User: What stands out at this site on the Streptomyces peptidase M10 metallopeptidase domain-containing protein? The binder is a 63-residue minibinder.

Target: MIVTMTALGAGIGHAQRPSAAAPAAPCADPADRETRGRSSVDGKELLWEDDSKYNDALRWAVGKWYQKSGALSRVRIAPDNASSVNDLEWRDEASTRNHLGRWAPHPGVDHIYFNTRRLDKAPFNTRDAWRSTAVHELGHALGLCHKSDRILSIMWRLQPAQHPLQSPTEIDKANYRKLWG

Starting binder: MIIITLELPAKDADNEKLDEKFEKAAEKVKEVLEKNGVKVVMQGAADPLDDDDPVTFRAIIII

Backbone model:
Amino acid sequence: MIVTMTALGAGIGHAQRPSAAAPAAPCADPADRETRGRSSVDGKELLWEDDSKYNDALRWAVGKWYQKSGALSRVRIAPDNASSVNDLEWRDEASTRNHLGRWAPHPGVDHIYFNTRRLDKAPFNTRDAWRSTAVHELGHALGLCHKSDRILSIMWRLQPAQHPLQSPTEIDKANYRKLWG
Amino acid sequence: MIIITLELPAKDADNEKLDEKFEKAAEKVKEVLEKNGVKVVMQGAADPLDDDDPVTFRAIIII
Repeated sequence: MIVTMTALGAGIGHAQRPSAAAPAAPCADPADRETRGRSSVDGKELLWEDDSKYNDALRWAVGKWYQKSGALSRVRIAPDNASSVNDLEWRDEASTRNHLGRWAPHPGVDHIYFNTRRLDKAPFNTRDAWRSTAVHELGHALGLCHKSDRILSIMWRLQPAQHPLQSPTEIDKANYRKLWG
Repeated sequence: MIIITLELPAKDADNEKLDEKFEKAAEKVKEVLEKNGVKVVMQGAADPLDDDDPVTFRAIIII
């Protein structure tokens, strides 16, 4: 076990929130980009299949990223049916790596993984942490990149264990609108 | 601001006993700091950027 202590002169945990409709925000990594091609969306639909035990969280995330009208109506997110081929599969994995989840492109059907080795242990073994993870990963499936921790966004690289965001913010909606319409 | 980062090399994380000790150590650090009135915000990686990254756990102390 390696213990590293770092003192930083400027504390960050405070996201800036504008008072008007938020403009789209750039990726935290300047080499990264938000594009429709880096998504699970096909024909402005994202059809999903459930193969995960985190059922409350994944359904919460669908409900937060898709409403029939309003800002989050451009990409329909719906479960697959017998006559369609799904774009995305929700899955679980047991990885010793330090991630809570991941969106992974695959030939044919993309996957979102919940990492049971992290999500089933303290401090992330909470309904709120599972919901936040699902919302974050579905944001990637919609083509969104990570955002700086100075920006109030569900797309942060680091998820707080206490009181995590569980919904797209106004900035997330602006990024979604720039990408989808 | 002070950031405390606990790391476990990925090879050691495959050892369930070491992984368990790592998680208990992280919880103990949080507990001790909170008992002393320090506000701790625990964070975890939302998703990986590199498959070879070590397992990390980060506590942010707001001063």

Advisor: A glutamate, Glu137, which with the target's His136, His140 and His146 forms the family's typical zinc-binding motif. All structures and outcomes here are model predictions, untested by experiment. Each mutant is compared with the parent, the best binder so far.

User: The binder's Phe22 rests on target Met1, while Met42 and Ala46 hydrogen-bond to the target's backbone, Ala46 also touching His136. Do Phe22Leu, Met42Ile and Ala46Gly favour binding or disfavour it?

Advisor: They disfavour it in the model, and no reliable complex emerges. Glycine may loosen the loop beside the histidines, but any of the three could be responsible.

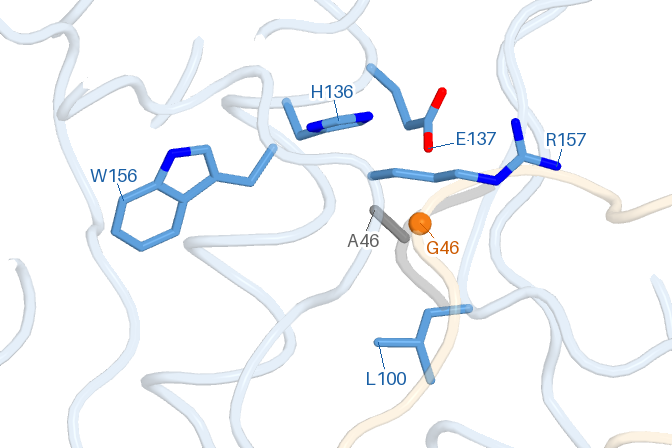
Ala46Gly near target His136 and Glu137, with old side chains gray, new ones orange and target residues blue. In every panel, a dashed line is a polar contact in that particular model; only those that persist from model to model count as bonds in the text.

User: Binder Asp47 hydrogen-bonds to all three target histidines, Asp53 grazes Arg97, and Lys21 has no steady partner. How's binding affected by Lys21Trp, Asp47Tyr and Asp53Arg?

Advisor: Negatively, the prediction says, with no trustworthy placement. Tyrosine may be too bulky for the histidine cluster, and the new arginine could repel the target's Arg97.

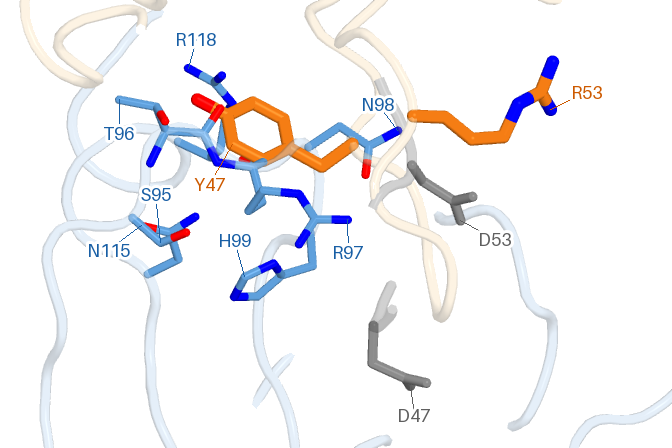
Asp47Tyr and Asp53Arg overlaid on the parent's pose, with target Arg97, Asn98 and His99.

User: The binder's Met1 brushes the target around Leu8, and Pro48 sits against target His99 and Arg102. Would you keep the Met1Lys, Pro48Ser mutant or drop it?

Advisor: Drop it; predicted binding suffers, and its position becomes uncertain. Proline's ring may stiffen the loop as serine cannot, though the lysine could also matter.

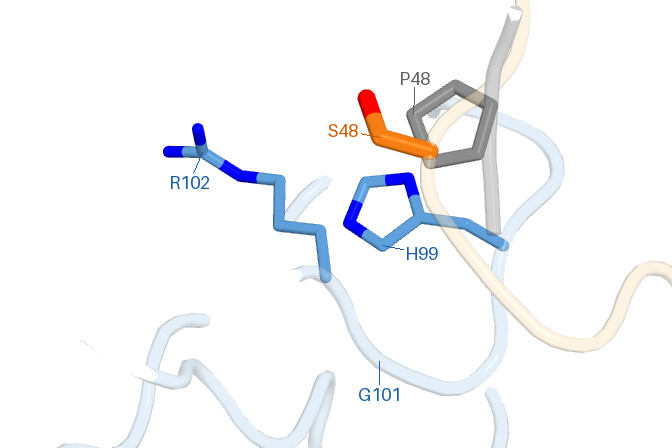
Pro48Ser beside target His99 and Arg102.

User: Binder Asp19 forms salt bridges with target Arg117 and Arg118, Asp50 has a backbone hydrogen bond with Arg97, and Val38 lacks steady contacts. Would Asp19Asn, Val38Tyr and Asp50Gly disrupt binding?

Advisor: No, they enhance modelled binding, making this the parent. Asn19 hydrogen-bonds to target Arg118 and touches Thr96, while binder Glu23 picks up Arg117, perhaps compensating for the lost charge. Tyr38 and Gly50 make no lasting contact, so the credit is unclear.

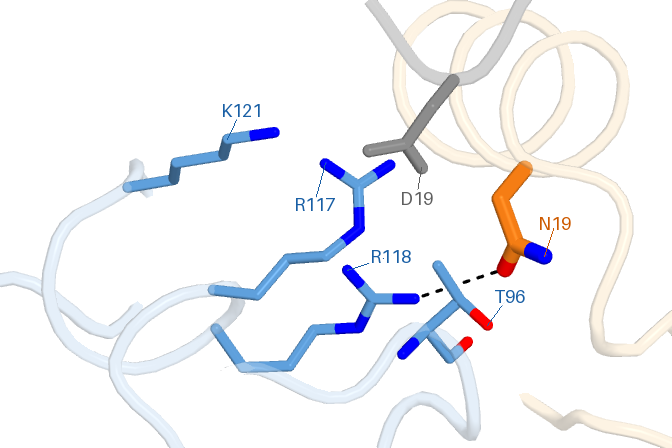
Asp19Asn among target Thr96, Arg117 and Arg118.

User: With Asn19 so placed and Phe22 on target Met1, assess whether Asn19Lys and Phe22Tyr damage binding.

Advisor: They do; predicted binding suffers badly, leaving no credible complex. Lysine probably repels the target's arginines, and tyrosine's hydroxyl may suit a greasy contact poorly.

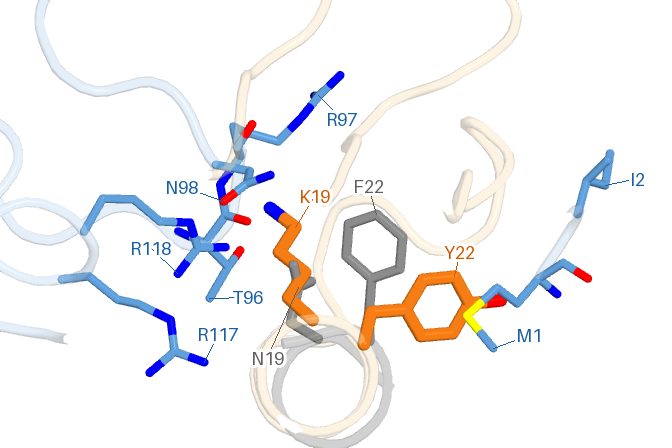
Asn19Lys and Phe22Tyr overlaid on the parent's pose, near target Met1, Arg117 and Arg118.

User: Binder Asp14 pairs with target Arg97, Asn19 still holds Arg118, and Ala25 touches Met1. Do Asp14His, Asn19Thr and Ala25Leu favour binding or disfavour it?

Advisor: They disfavour it, as computed. Leu25 keeps target Met1, but His14 only skims Arg97 and Thr19 loses its partners. Those missing polar links are the likely cost.

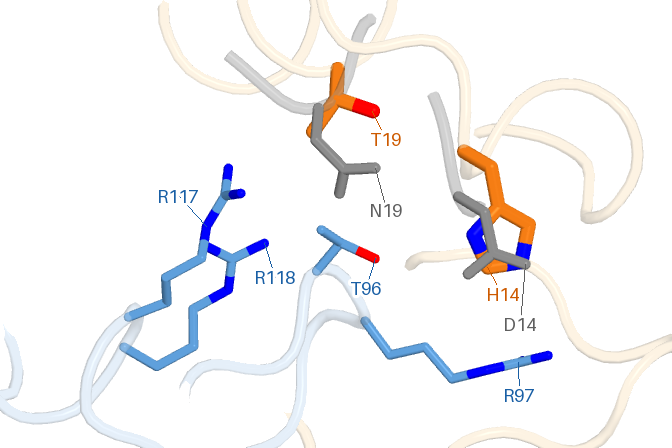
Asn19Thr and Asp14His with target Thr96, Arg97 and Arg118.

User: Binder Glu7 pairs backbones with target Ile2, and Ala46 does so with Leu100, Gly101 and Arg157. How's binding affected by Glu7Met and Ala46Val?

Advisor: Negatively, in the model. Met7 loses its pairing. Val46 keeps its bonds and adds target Leu158 and Gln159, so either the frayed strand outweighs those contacts or valine crowds the site.

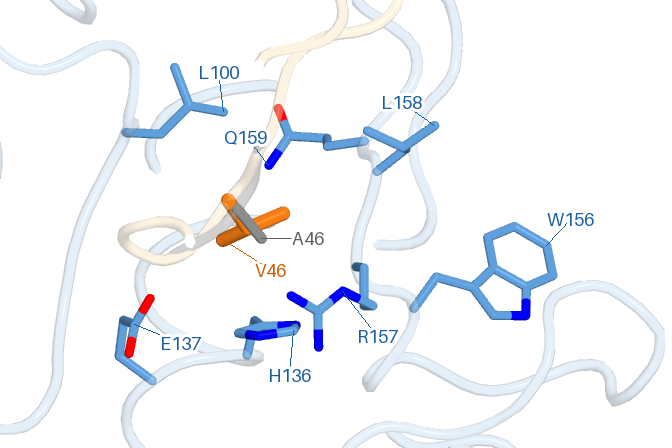
Ala46Val among target His136, Leu158 and Gln159.

User: Gly44, on the binder's second strand, only pairs backbones with target Gln159. Keep Gly44Thr or drop it?

Advisor: Keep it as the parent; predicted binding improves. Threonine retains the pairing, hydrogen-bonds to target Asn98 and nestles against Leu100 and Phe124, apparently filling space that glycine leaves empty.

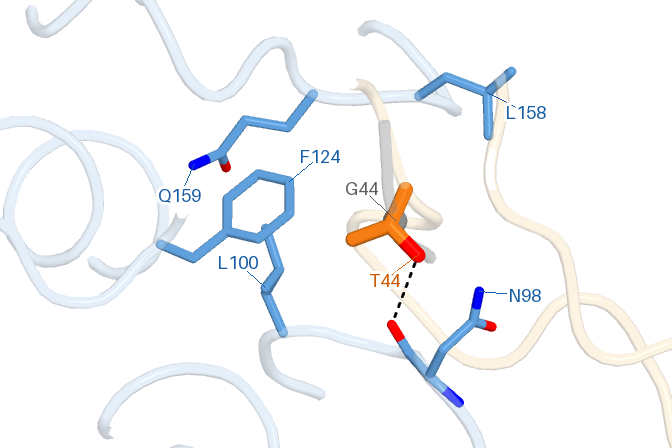
Gly44Thr with target Asn98, Leu100 and Phe124.

User: The binder's helical Glu23 bridges to target Arg117, Arg118 and Lys121, while Asp53 hardly reaches Arg97. Would Glu23Asp and Asp53Glu disrupt binding?

Advisor: No, they are expected to enhance it, and both carry forward. The shorter Asp23 loses target Arg117, but the longer Glu53 gains a salt bridge with Arg157, which plausibly explains the gain.

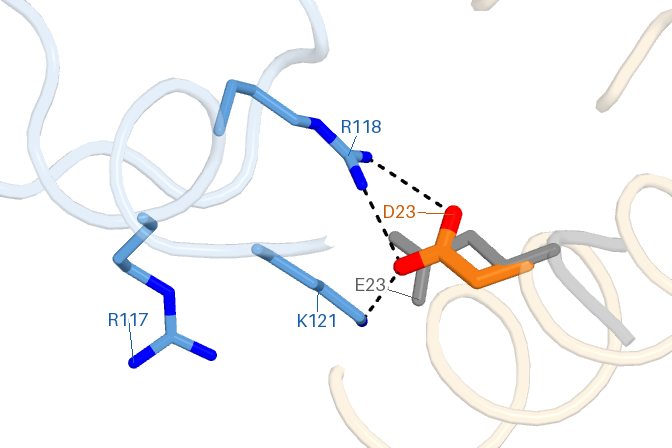
Glu23Asp facing target Arg117, Arg118 and Lys121.

User: Asp23 now pairs with target Arg118 and Lys121, and Asp47 holds the histidines. Assess whether Asp23Lys and Asp47Glu damage binding.

Advisor: They do; modelled binding suffers severely, with no dependable pose. Lysine would face positive charges, and glutamate may overshoot the histidines or crowd the target's Glu137.

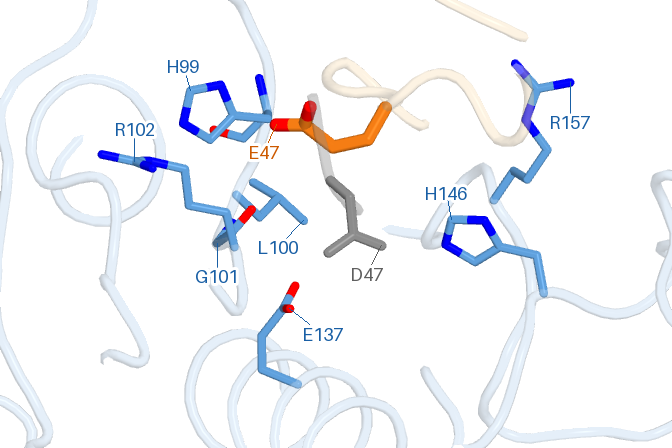
Asp47Glu overlaid on the parent's pose, near target Glu137 and His146.

User: Binder Thr44 contacts target Asn98, Leu100 and Phe124, Ala45 touches His99 and pairs with Leu100, and Phe57 grazes Asn98, Arg118 and Phe124. Do Thr44Asn, Ala45Pro and Phe57Ile favour binding or disfavour it?

Advisor: They favour it in the prediction, giving a new parent. Asn44 keeps most of threonine's contacts, Pro45 adds target Asn98 and Leu158, and Ile57 just brushes Asn98. Proline may fill and stiffen this stretch, though its effect isn't isolated.

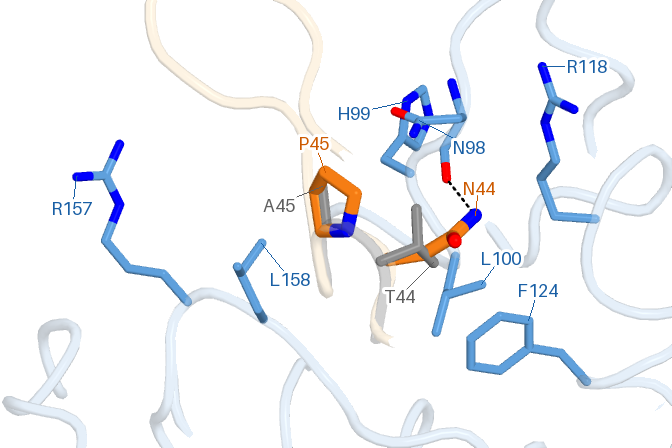
Thr44Asn and Ala45Pro with target Asn98, His99 and Leu158.

User: Binder Gln43 lies along target Leu158, Gln159 and Pro160, and Asn44 hydrogen-bonds to Asn98's backbone. How's binding affected by Gln43Lys and Asn44Asp?

Advisor: Negatively, by the model's account. Lys43 keeps its neighbours. Asp44 gains a salt bridge with target Arg118 but loses Asn98, probably because it cannot donate a side-chain hydrogen bond. Binder Val41 and Arg58 also lose contacts.

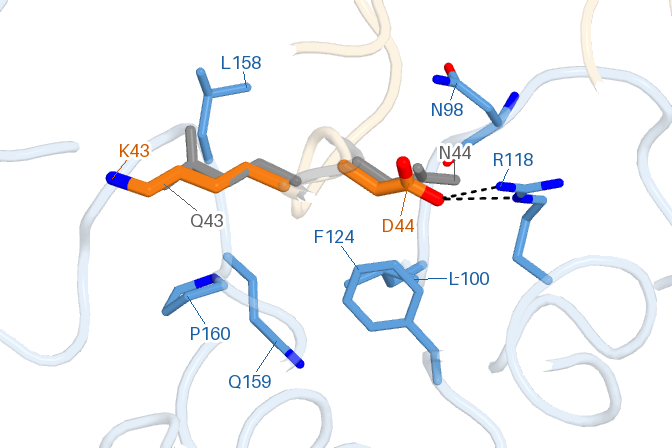
Asn44Asp and Gln43Lys near target Asn98, Arg118 and Gln159.

User: Binder Pro9 skims target Met1, and Val41 rests on Pro160 and Gln162. Keep the Pro9Ile, Val41Leu mutant or drop it?

Advisor: Drop it; predicted binding falls sharply. Ile9 meets target Ile2, and Leu41 loses Pro160. Those modest shifts don't explain so large a fall.

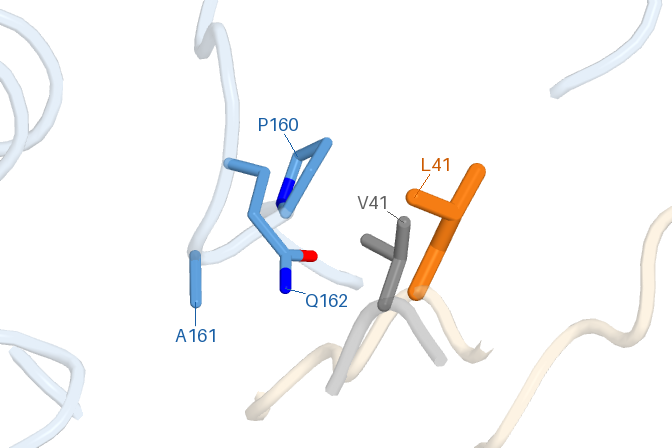
Val41Leu beside target Pro160 and Gln162.

User: Would Gln43Tyr, where glutamine lies along target Leu158 to Pro160, disrupt binding?

Advisor: Yes, computed binding is weaker. Tyrosine touches the same three residues, so the contacts offer no explanation.

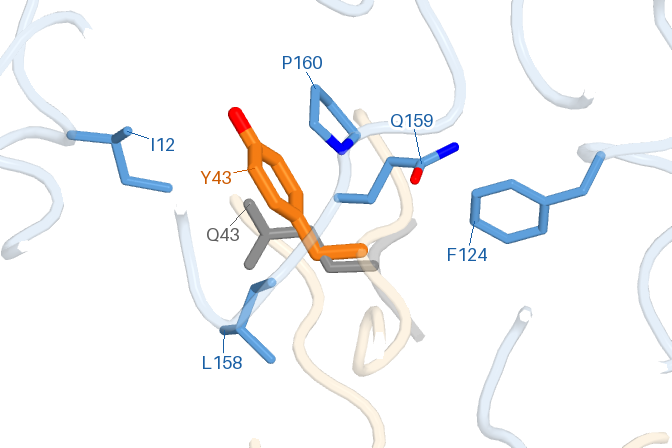
Gln43Tyr against target Leu158, Gln159 and Pro160.

User: Binder Asp23 now bridges only to target Arg118, and Ile57 brushes Asn98. Assess whether Asp23Glu and Ile57Thr damage binding.

Advisor: They don't; predicted binding improves, and both stay. The restored Glu23 reaches target Arg117, Arg118 and Lys121, while Thr57 hydrogen-bonds to Asn98. Longer reach and a new hydroxyl could both contribute.

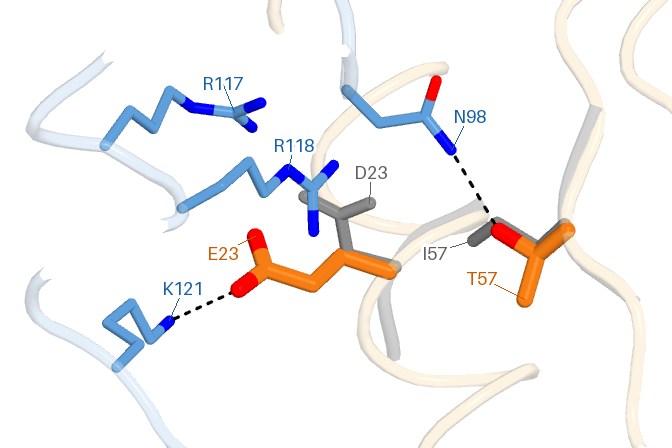
Asp23Glu and Ile57Thr with target Asn98, Arg117, Arg118 and Lys121.

User: Which design is best overall?

Advisor: That last mutant, predicted to be far better than the start. It carries Asp19Asn, Val38Tyr, Gly44Asn, Ala45Pro, Asp50Gly, Asp53Glu and Phe57Thr.

Final binder: MIIITLELPAKDADNEKLNEKFEKAAEKVKEVLEKNGYKVVMQNPADPLGDDEPVTTRAIIII

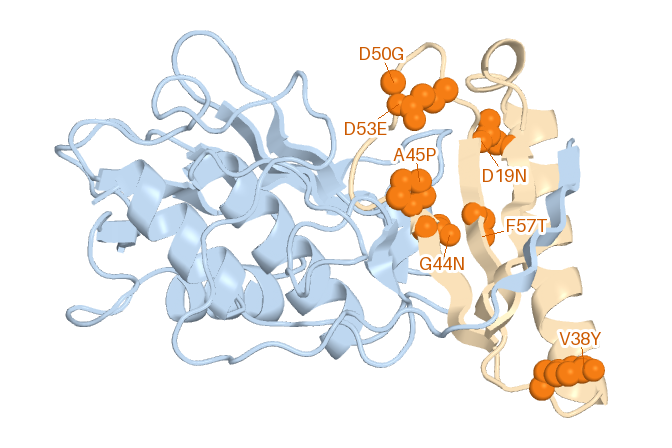
The final complex, with the target pale blue, the binder pale orange and side chains that differ from the start as orange spheres.

User: What does this target want from a binder?

Advisor: The predictions favour two paired stretches: binder residues 1 to 7 along the target's N-terminal strand, and 42 to 46 running towards its histidines. In the second, they favour a small hydrogen-bond donor at 44, the best-isolated gain, with Val41, Gln43 and Pro45 around it. Ala46, Asp47 and Pro48 seem worth preserving, as does Phe22 against target Met1, although each is only changed alongside other edits.

Acids at binder positions 14, 23 and 53 suit the target's Arg97, its Arg117, Arg118 and Lys121 patch, and Arg157, respectively. Neutral, polar Asn19 and Thr57 suit target Arg118 and Asn98. The predictions argue against tyrosine at 43 and, less directly, against positive charge at 19, 23 or 53, an acid at 44 and larger side chains at 41, 46 or 47.